Designing an antibody Fv against Rhodococcus EspC

The surface we are looking at is almost entirely helical, with acidic, basic and hydrophobic side chains lying close together. It belongs to EspC, an excreted virulence factor of the type VII ESX system from Rhodococcus, and the binder that covers it is an antibody Fv.

Here is the target: MADTIRADIDELLSLSKDFQGIAGRIGRIDTRSISVGAAEGFPGGAAVVEALAAVESASQRAVSLLADRAWSTSDTIDRVAADYENTDEYFAAGLAQAVPE

And here is the starting design: VH: QVQLPESGPRLVKPSETLSLTCSVSGESISKRFRRWTWIRQHPGKGLEWIGNIHHSGFAPYSPSLKTRLTISIDTSKNQFYLRLNSATAADTAVYYCARSALTKIDGTPQWSGMDVWGQGTTVTVSS VL: DIVMTQSPLSLPVTPGEPASISCRSSQSLVDSDGYNDLDWYLQKPGQSPQLLIYLASNRASGVPDRFSGSGSGTYFTLKISRVEAEDVGVYYCMQSLRRLHTFGQGTKVEIK

The predicted pose of the binder on its target:
């Protein structure tokens, strides 16, 4: 039925929305505080500061990568849903079968 | 035929919230497979992507703005919004809204860029 | 984030002559379907930006065929086969491969 086909597309779009939300929440993670305060004279000074800056940089890259993966998944689902919705034969068949009992 | 006029206060005081509206005419904002985008341009500078929103959920935001930025949609008014908290003089710019849509390329859906733009609205953040 | 670098930043042109603008990305822009997620925009003086080229090489509706885009991976070119006076303005490339889209810094095209 056309309503069943639309419901399947709506489920795909709901999943896409979930991945968009995941990407948004991950992308808002603040990793800048990892290196804050490192310059306050820790034992081992410059080596500790460099190590904390490297951890901060790697954490920011990891957060960005995860957010991009969630977003890319959402984008892929949107493309699948769009391709499915453009199948005129399926909608025509659904209209022909749309006789509620 | 789709048009995207931007509106909102032209003068915003520092620390207040910058709020803009993009009104969509010529199609429903709940039409599927669209992205609704905000872009800004500082005086004498280039274009800066701010963020967008899908009909399907939250949108990615520019890292420099992500802690202050909200983009939202109201389908009953056919509008989407930009809200930027804690405004500073660095937020002074022309703000544009834009739309992109999926289109078929070689039989498969692909994003075709921002093919519709608003006329832009100037916002000044000053005392 | 993907950095987009345009060259040149200023391009004086003579009407009737060809012009070429390049755009380089810090990472490959090839997506999972094999397309390059790179668009070109023109902002004429006093106007909003307008889409010229999408997916590296596809002209947007209404764009004259003197505009063409090419390139793949990390290097892209916009060409104008015969510059006209109406082609003046600032040209921007933009990547849409990642969720955080980024513009190039712009190339100002103006008549000599």
């Amino acid at each position: 039925m056309a309503d069943t086909i639309r419901a399947d597309i709506d489920e795909l779009l709901s999943l896409s929305k979930d991945f968009q939300g995941i990407a948004g929440r991950i992308g808002r993670i603040d990793t800048r505080s990892i290196s804050v305060g490192a310059a306050e004279g820790f034992p081992g000074g410059a080596a500790v500061v460099e190590a904390l800056a490297a951890v901060e940089s790697a954490s920011q890259r990891a957060v960005s990568l995860l957010a991009d993966r969630a977003w890319s998944t959402s984008d892929t689902i949107d493309r699948v849903a769009a391709d499915y919705e453009n199948t005129d034969e399926y909608f025509a068949a659904g209209l022909a079968q749309a006789v509620p009992e | 035929q789709v048009q995207l006029p931007e509106s909102g206060p032209r003068l915003v005081k520092p620390s207040e919230t910058l709020s803009l509206t993009c009104s969509v005419s010529g199609e429903s904002i709940s039409k599927r497979f669209r992205r609704w985008t905000w872009i800004r341009q500082h005086p004498g500078k280039g274009l800066e992507w701010i963020g967008n929103i899908h009909h399907s959920g939250f949108a990615p935001y520019s890292p420099s703005l992500k802690t202050r930025l909200t983009i939202s949609i109201d389908t009953s008014k056919n509008q989407f919004y930009l809200r930027l908290n804690s405004a500073t003089a660095a937020d002074t710019a022309v703000y544009y809204c834009a739309r992109s849509a999926l289109t078929k390329i070689d039989g498969t859906p692909q994003w075709s860029g921002m093919d519709v733009w608003g006329q832009g609205t100037t916002v000044t953040v000053s005392s | 984030d993907i950095v987009m670098t345009q060259s040149p930043l200023s391009l004086p042109v003579t009407p009737g002559e060809p012009a070429s603008i390049s755009c380089r990305s810090s990472q490959s822009l090839v997506d999972s379907d094999g397309y390059n997620d790179l668009d070109w925009y023109l902002q004429k003086p006093g106007q909003s930006p307008q889409l010229l080229i999408y997916l590296a090489s596809n002209r947007a509706s209404g764009v004259p065929d003197r505009f063409s885009g090419s390139g793949s991976g990390t290097y892209f070119t916009l060409k104008i086969s015969r510059v006209e006076a109406e082609d003046v303005g600032v040209y921007y490339c933009m990547q849409s491969l990642r969720r955080l889209h980024t513009f190039g810094q712009g190339t100002k095209v103006e008549i000599k």

Binder residues are marked HC or LC, for heavy or light chain, and unmarked residues are the target's. Numbering runs sequentially along each chain, without an antibody scheme. Every structure and every shift in binding here is computed rather than measured.

1. We begin with LC D31N, in CDR-L1. The starting design cannot be placed reliably on the target, so we cannot say what LC Asp31 touches. Here is the prediction: binding is up, and this mutant becomes the running best. LC Asn31 only grazes Arg79, which hardly explains the gain. Perhaps shedding a charge helps an acidic loop settle.

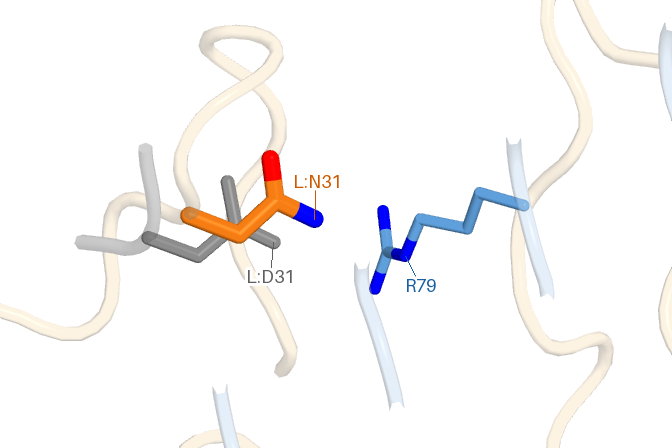
LC D31N beside Arg79, with the old side chain gray, the new one orange and target residues blue. Dashes in these pictures mark polar contacts in a single prediction; the text goes by what most predictions agree on, which may be fewer bonds.

2. Next is HC L102F, in CDR-H3, where the leucine rests on Arg79. The model expects binding to hold, so the leucine stays. The phenylalanine reaches further, adding Asp78, Ala82 and Phe91, along with a backbone hydrogen bond to Ala92. Notice that a wider footprint need not improve predicted binding.

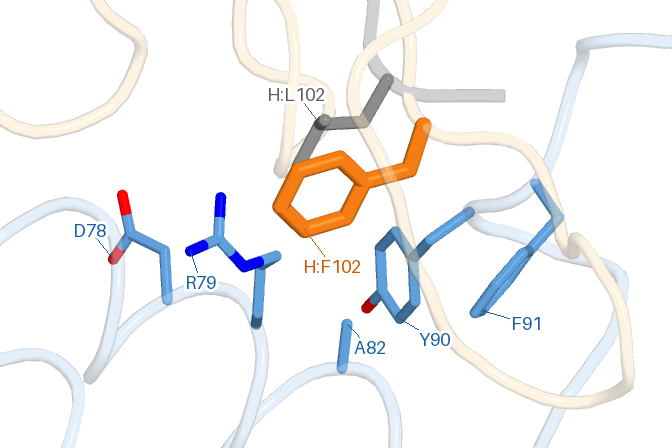
HC L102F with Asp78, Arg79, Ala82, Tyr90 and Phe91.

3. Now take HC F33V + LC R99E. HC Phe33, in CDR-H1, lies against Ala81, Ala82 and Glu85. LC Arg99, in CDR-L3, lies along Ala67, Asp68 and Trp71, forms a salt bridge with Asp68 and hydrogen-bonds to the Ser64 backbone. Set against the running best, this mutant is predicted to be a far weaker binder, and no reliable pose emerges. Glutamate may repel Asp68, and valine may be too short to replace the ring, but we cannot separate the two effects.

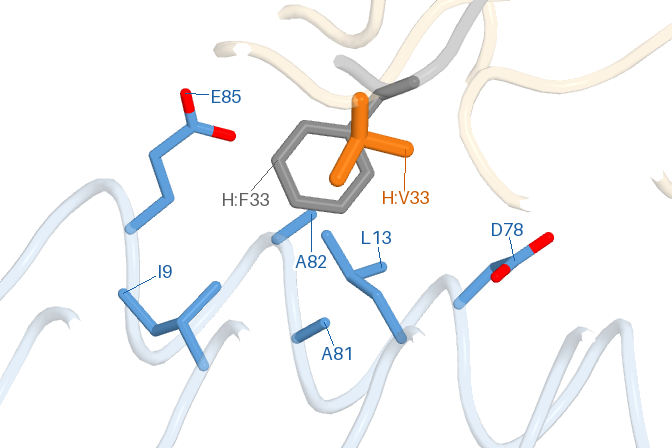
HC F33V with Leu13, Asp78, Ala81, Ala82 and Glu85.

4. HC R35Q + LC D33I + LC R99K alters the binder's side of several salt bridges: HC Arg35 to Asp75, LC Asp33 to Arg79, and LC Arg99 to Asp68. The mutant is likely to bind far less avidly than the running best. The model cannot place it with confidence. Lost charge pairing is a plausible cause, and lysine, though still positive, lacks arginine's broad array of hydrogen-bond donors.

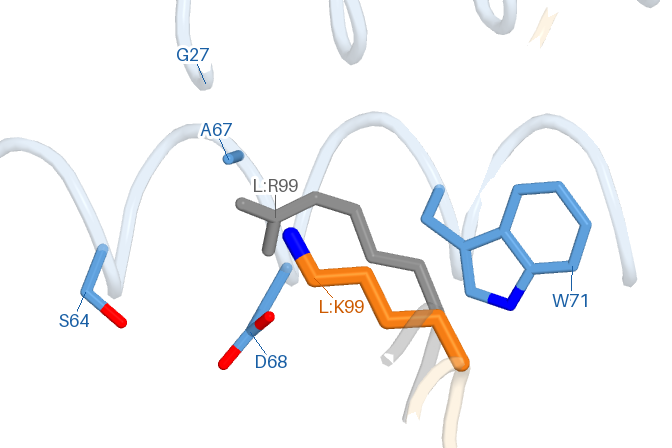
LC R99K with Ser64, Ala67, Asp68 and Trp71.

5. Consider HC P109S + LC L97R + LC R98Y. HC Pro109, in CDR-H3, sits on Ala82 and Asp83. In CDR-L3, LC Leu97 brushes Trp71 and LC Arg98 leans on Asp68. By the model's account, this mutant should bind far more tightly, and all three changes are carried forward. HC Ser109 rests on Arg79 and hydrogen-bonds to Asp83 through both side chain and backbone, whereas proline has no donor to offer. LC Arg97 hydrogen-bonds to Ser72, and LC Tyr98 stays against Asp68. Elsewhere, HC Phe58 meets Trp71 and LC Ser32 bonds to Thr76. The new hydrogen bonds probably help, though the credit belongs to the set.

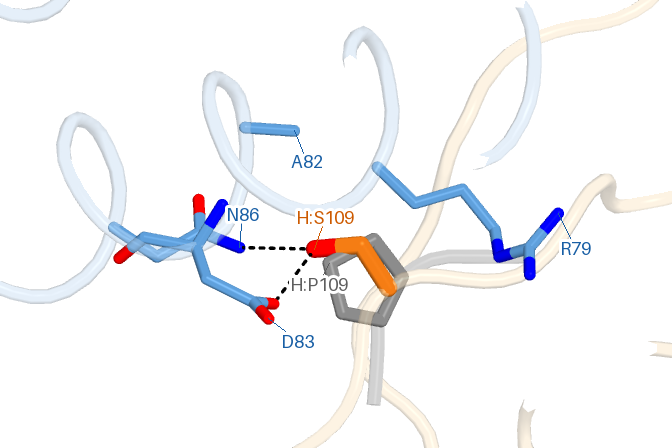
HC P109S with Arg79, Ala82, Asp83 and Asn86.

6. We turn to HC R35F + HC F58V + LC D33L. HC Arg35 pairs with Asp75, LC Asp33 pairs with Arg79, and HC Phe58, in CDR-H2, covers Gln20 and Trp71. In the modelled complex, this combination sharply reduces affinity. HC Phe35 only skims Trp71, HC Val58 keeps Gln20 alone, and LC Leu33 touches Arg79 without balancing its charge. Hydrophobic groups seem poor substitutes for charged partners here, even though LC Asp37 picks up a bridge to Arg79.

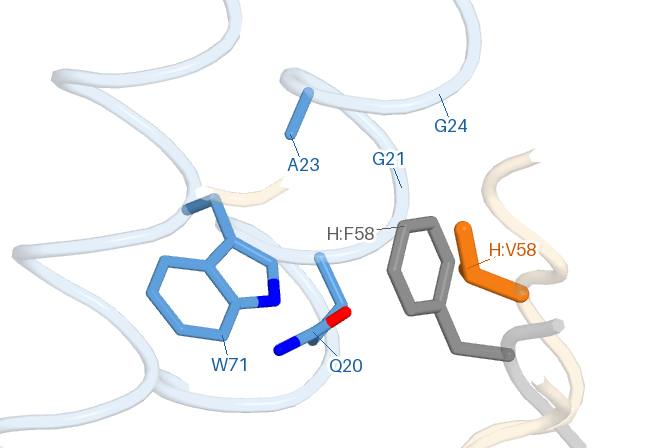
HC F58V with Gln20, Ala23, Gly24 and Trp71.

7. HC F58Y + LC R97N changes the ring on Gln20 and Trp71 and the arginine bonded to Ser72. The call from the model: binding is down. HC Tyr58 keeps both of the ring's partners, while LC Asn97 loses Ser72 and just brushes Trp71. Asparagine's shorter reach is the visible suspect, but the tyrosine hydroxyl could also carry a cost.

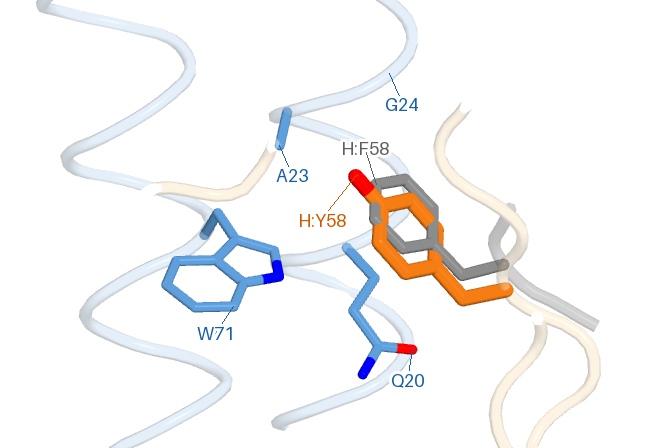
HC F58Y with Gln20, Ala23, Gly24 and Trp71.

8. HC F58L, on its own, replaces that same ring on Gln20 and Trp71. The model expects binding to stay level, and the phenylalanine remains. The pose shifts, with the leucine lying on Lys17 and Gln20. HC Lys66 gains a hydrogen bond to the Gly27 backbone, while HC Ser56 loses its bond to Gln20 and LC Arg99 its bond to Ser64. An aromatic ring appears optional here.

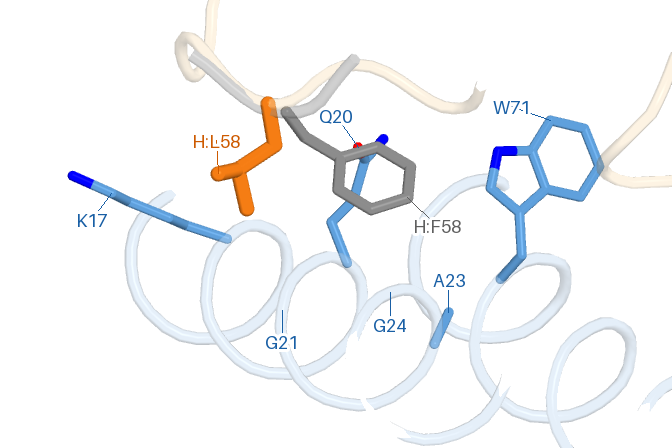
HC F58L with Lys17, Gln20, Gly24 and Trp71.

9. HC S109Q lengthens the serine that touches Arg79 and bonds to Asp83. Set against the running best, it is computed to be an equivalent binder, and it is not kept. The glutamine lies across Arg79, Ala82 and Asp83 and bonds to Asn86 instead, apparently an even trade.

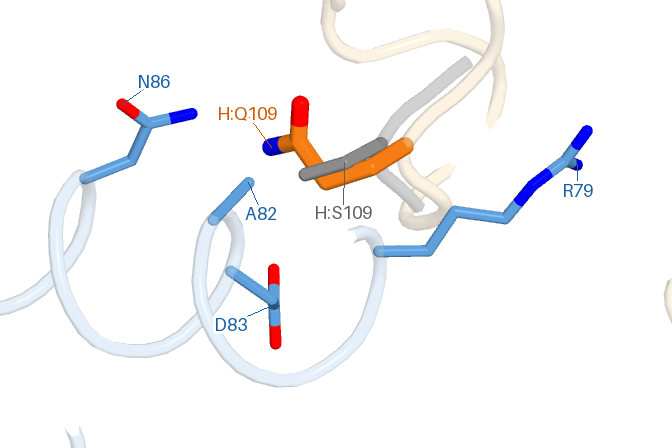
HC S109Q with Arg79, Ala82, Asp83 and Asn86.

10. Also in CDR-H3, HC W111H replaces a tryptophan that hydrogen-bonds to Asp75. This mutant is predicted to bind about as well as the running best, which stands. Histidine makes the same bond, suggesting that a ring NH matters more than ring size.

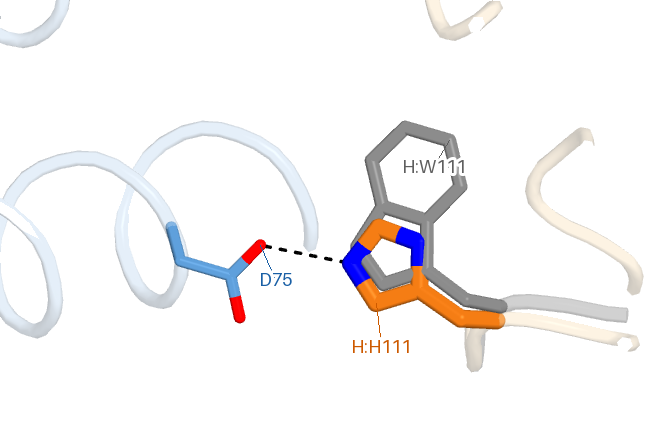
HC W111H with Asp75.

11. Now for HC F33L + HC S56A + LC R97D. HC Phe33 currently nestles among Leu13, Asp78, Ala81, Ala82 and Glu85, while HC Ser56 bonds to Gln20 and LC Arg97 to Ser72. The mutant should, on this prediction, bind far less tightly. It has no dependable pose, so we can only infer why. Leucine may fill the patch poorly, alanine has no hydroxyl, and aspartate brings negative charge toward a helix bearing Asp68 and Asp75.

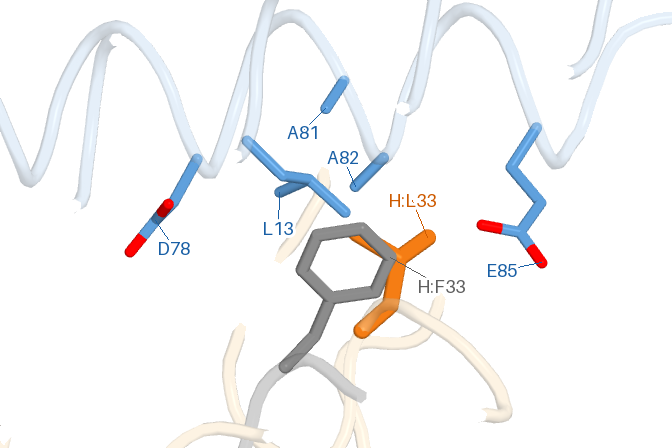
HC F33L with Leu13, Asp78, Ala81, Ala82 and Glu85.

12. LC N31V returns to the asparagine that grazes Arg79. In the modelled complex, the change is neutral for affinity, so the asparagine stays. Valine makes the same glancing contact. LC Ser32 and LC Asp33 lose their polar links to Arg79, while HC Gln110 gains one. Since two quite different neutral residues serve, the earlier gain here may have come from removing the aspartate.

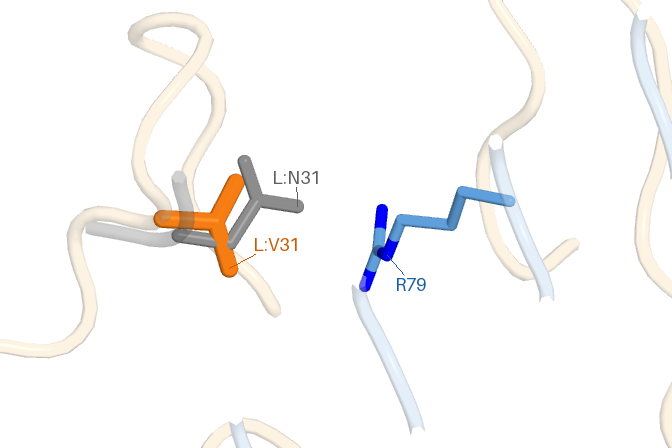
LC N31V with Arg79.

13. Take HC H54D + LC R97L + LC R99W. HC His54, in CDR-H2, lightly touches Gln20 and Asp78. LC Arg97 bonds to Ser72, and LC Arg99 engages Ser64, Ala67, Asp68 and Trp71. Here is the prediction: binding is far down. No convincing pose is found. Removing two positive charges and adding a negative one probably suits this aspartate-lined face badly.

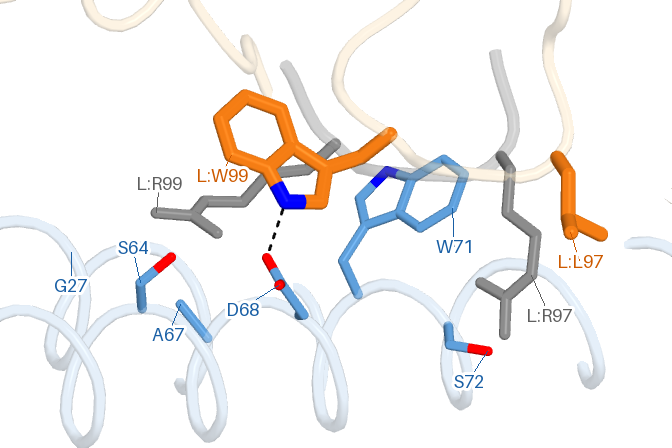
LC R99W + LC R97L with Ser64, Ala67, Asp68, Trp71 and Ser72.

14. Next comes HC R32I + HC H54Y. HC Arg32, in CDR-H1, forms a salt bridge with Asp10 and rests on Leu13, and HC His54 skims Gln20 and Asp78. The model expects binding to rise, and this becomes the running best. Yet HC Ile32 only grazes Leu13 and Glu85, and HC Tyr54 only grazes Gln20 and Trp71, so their own contacts do not explain it. The pair may let other residues seat better: HC Ser56 now meets Lys17, HC Leu102 meets Ala82, and HC Lys66 bonds to the Gly27 backbone.

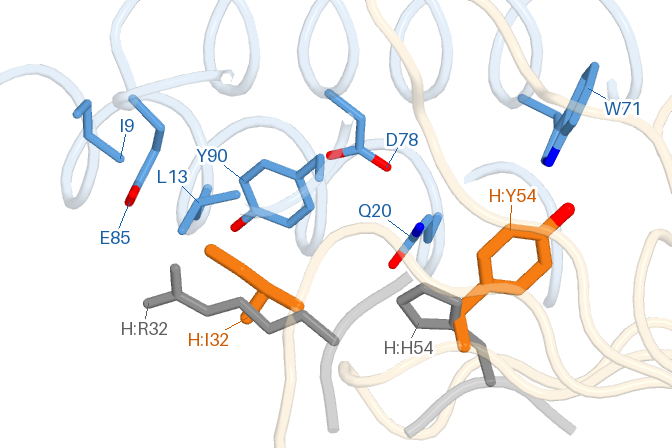
HC R32I + HC H54Y with Leu13, Gln20, Trp71, Asp78 and Glu85.

15. LC R99Y changes only the arginine that bridges to Asp68, bonds to the Ser64 backbone and lies along Ala67 and Trp71. Set against the running best, it is predicted to be a weaker binder. Tyrosine preserves the packing and the bond from its own backbone to Asp68, but loses the salt bridge and the Ser64 bond. That suggests arginine's charged tip supplies something bulk cannot.

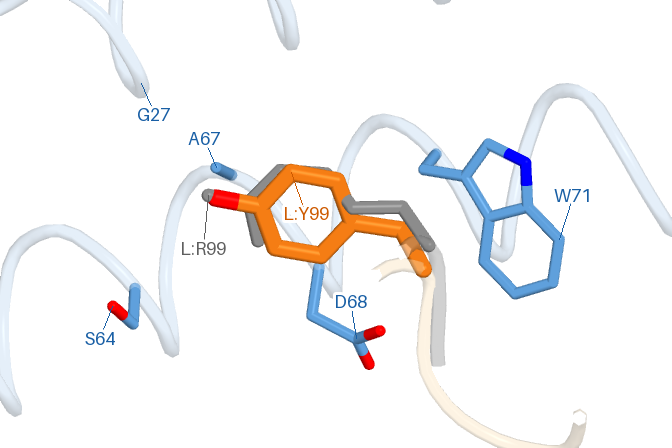
LC R99Y with Ser64, Ala67, Asp68 and Trp71.

The best design overall is therefore mutant 14, which carries HC R32I + HC H54Y + HC P109S + LC D31N + LC L97R + LC R98Y. It is predicted to bind far better than the start, with moderate confidence in the modelled interface.

Here is its sequence: VH: QVQLPESGPRLVKPSETLSLTCSVSGESISKIFRRWTWIRQHPGKGLEWIGNIYHSGFAPYSPSLKTRLTISIDTSKNQFYLRLNSATAADTAVYYCARSALTKIDGTSQWSGMDVWGQGTTVTVSS VL: DIVMTQSPLSLPVTPGEPASISCRSSQSLVNSDGYNDLDWYLQKPGQSPQLLIYLASNRASGVPDRFSGSGSGTYFTLKISRVEAEDVGVYYCMQSRYRLHTFGQGTKVEIK

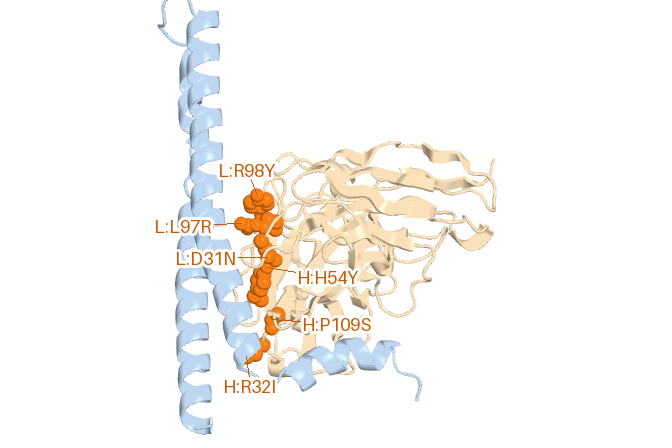
The whole final complex, with the target pale blue, the binder pale orange and side chains that differ from the start as orange spheres.

So what does this target want? The predictions favor charged and hydrogen-bonding partners along the helix from Ser64 to Asp83. The clearest case is arginine at LC 99, facing Asp68. Contacts and combined changes also support LC Arg97 at Ser72, HC Arg35 near Asp75, and LC Ser32 and LC Asp33 at Arg79, although those last links can be traded for others. HC 109 accepts serine or glutamine near Asp83, HC 111 accepts tryptophan or histidine as a donor to Asp75, and LC 31 does better uncharged.

Around that polar core, the favored design sets HC Phe33 into the patch of Leu13, Ala81 and Ala82, with phenylalanine or leucine at HC 58 and HC 102. At the edges, HC Ser56 bonds to Gln20 and HC Lys31 pairs with Glu89.

The predictions disfavor combinations that put acids into CDR-L3 or strip the charged partners from Asp68, Asp75 and Arg79. They do not reward extra contact for its own sake, and the outlying salt bridge to Asp10 appears expendable.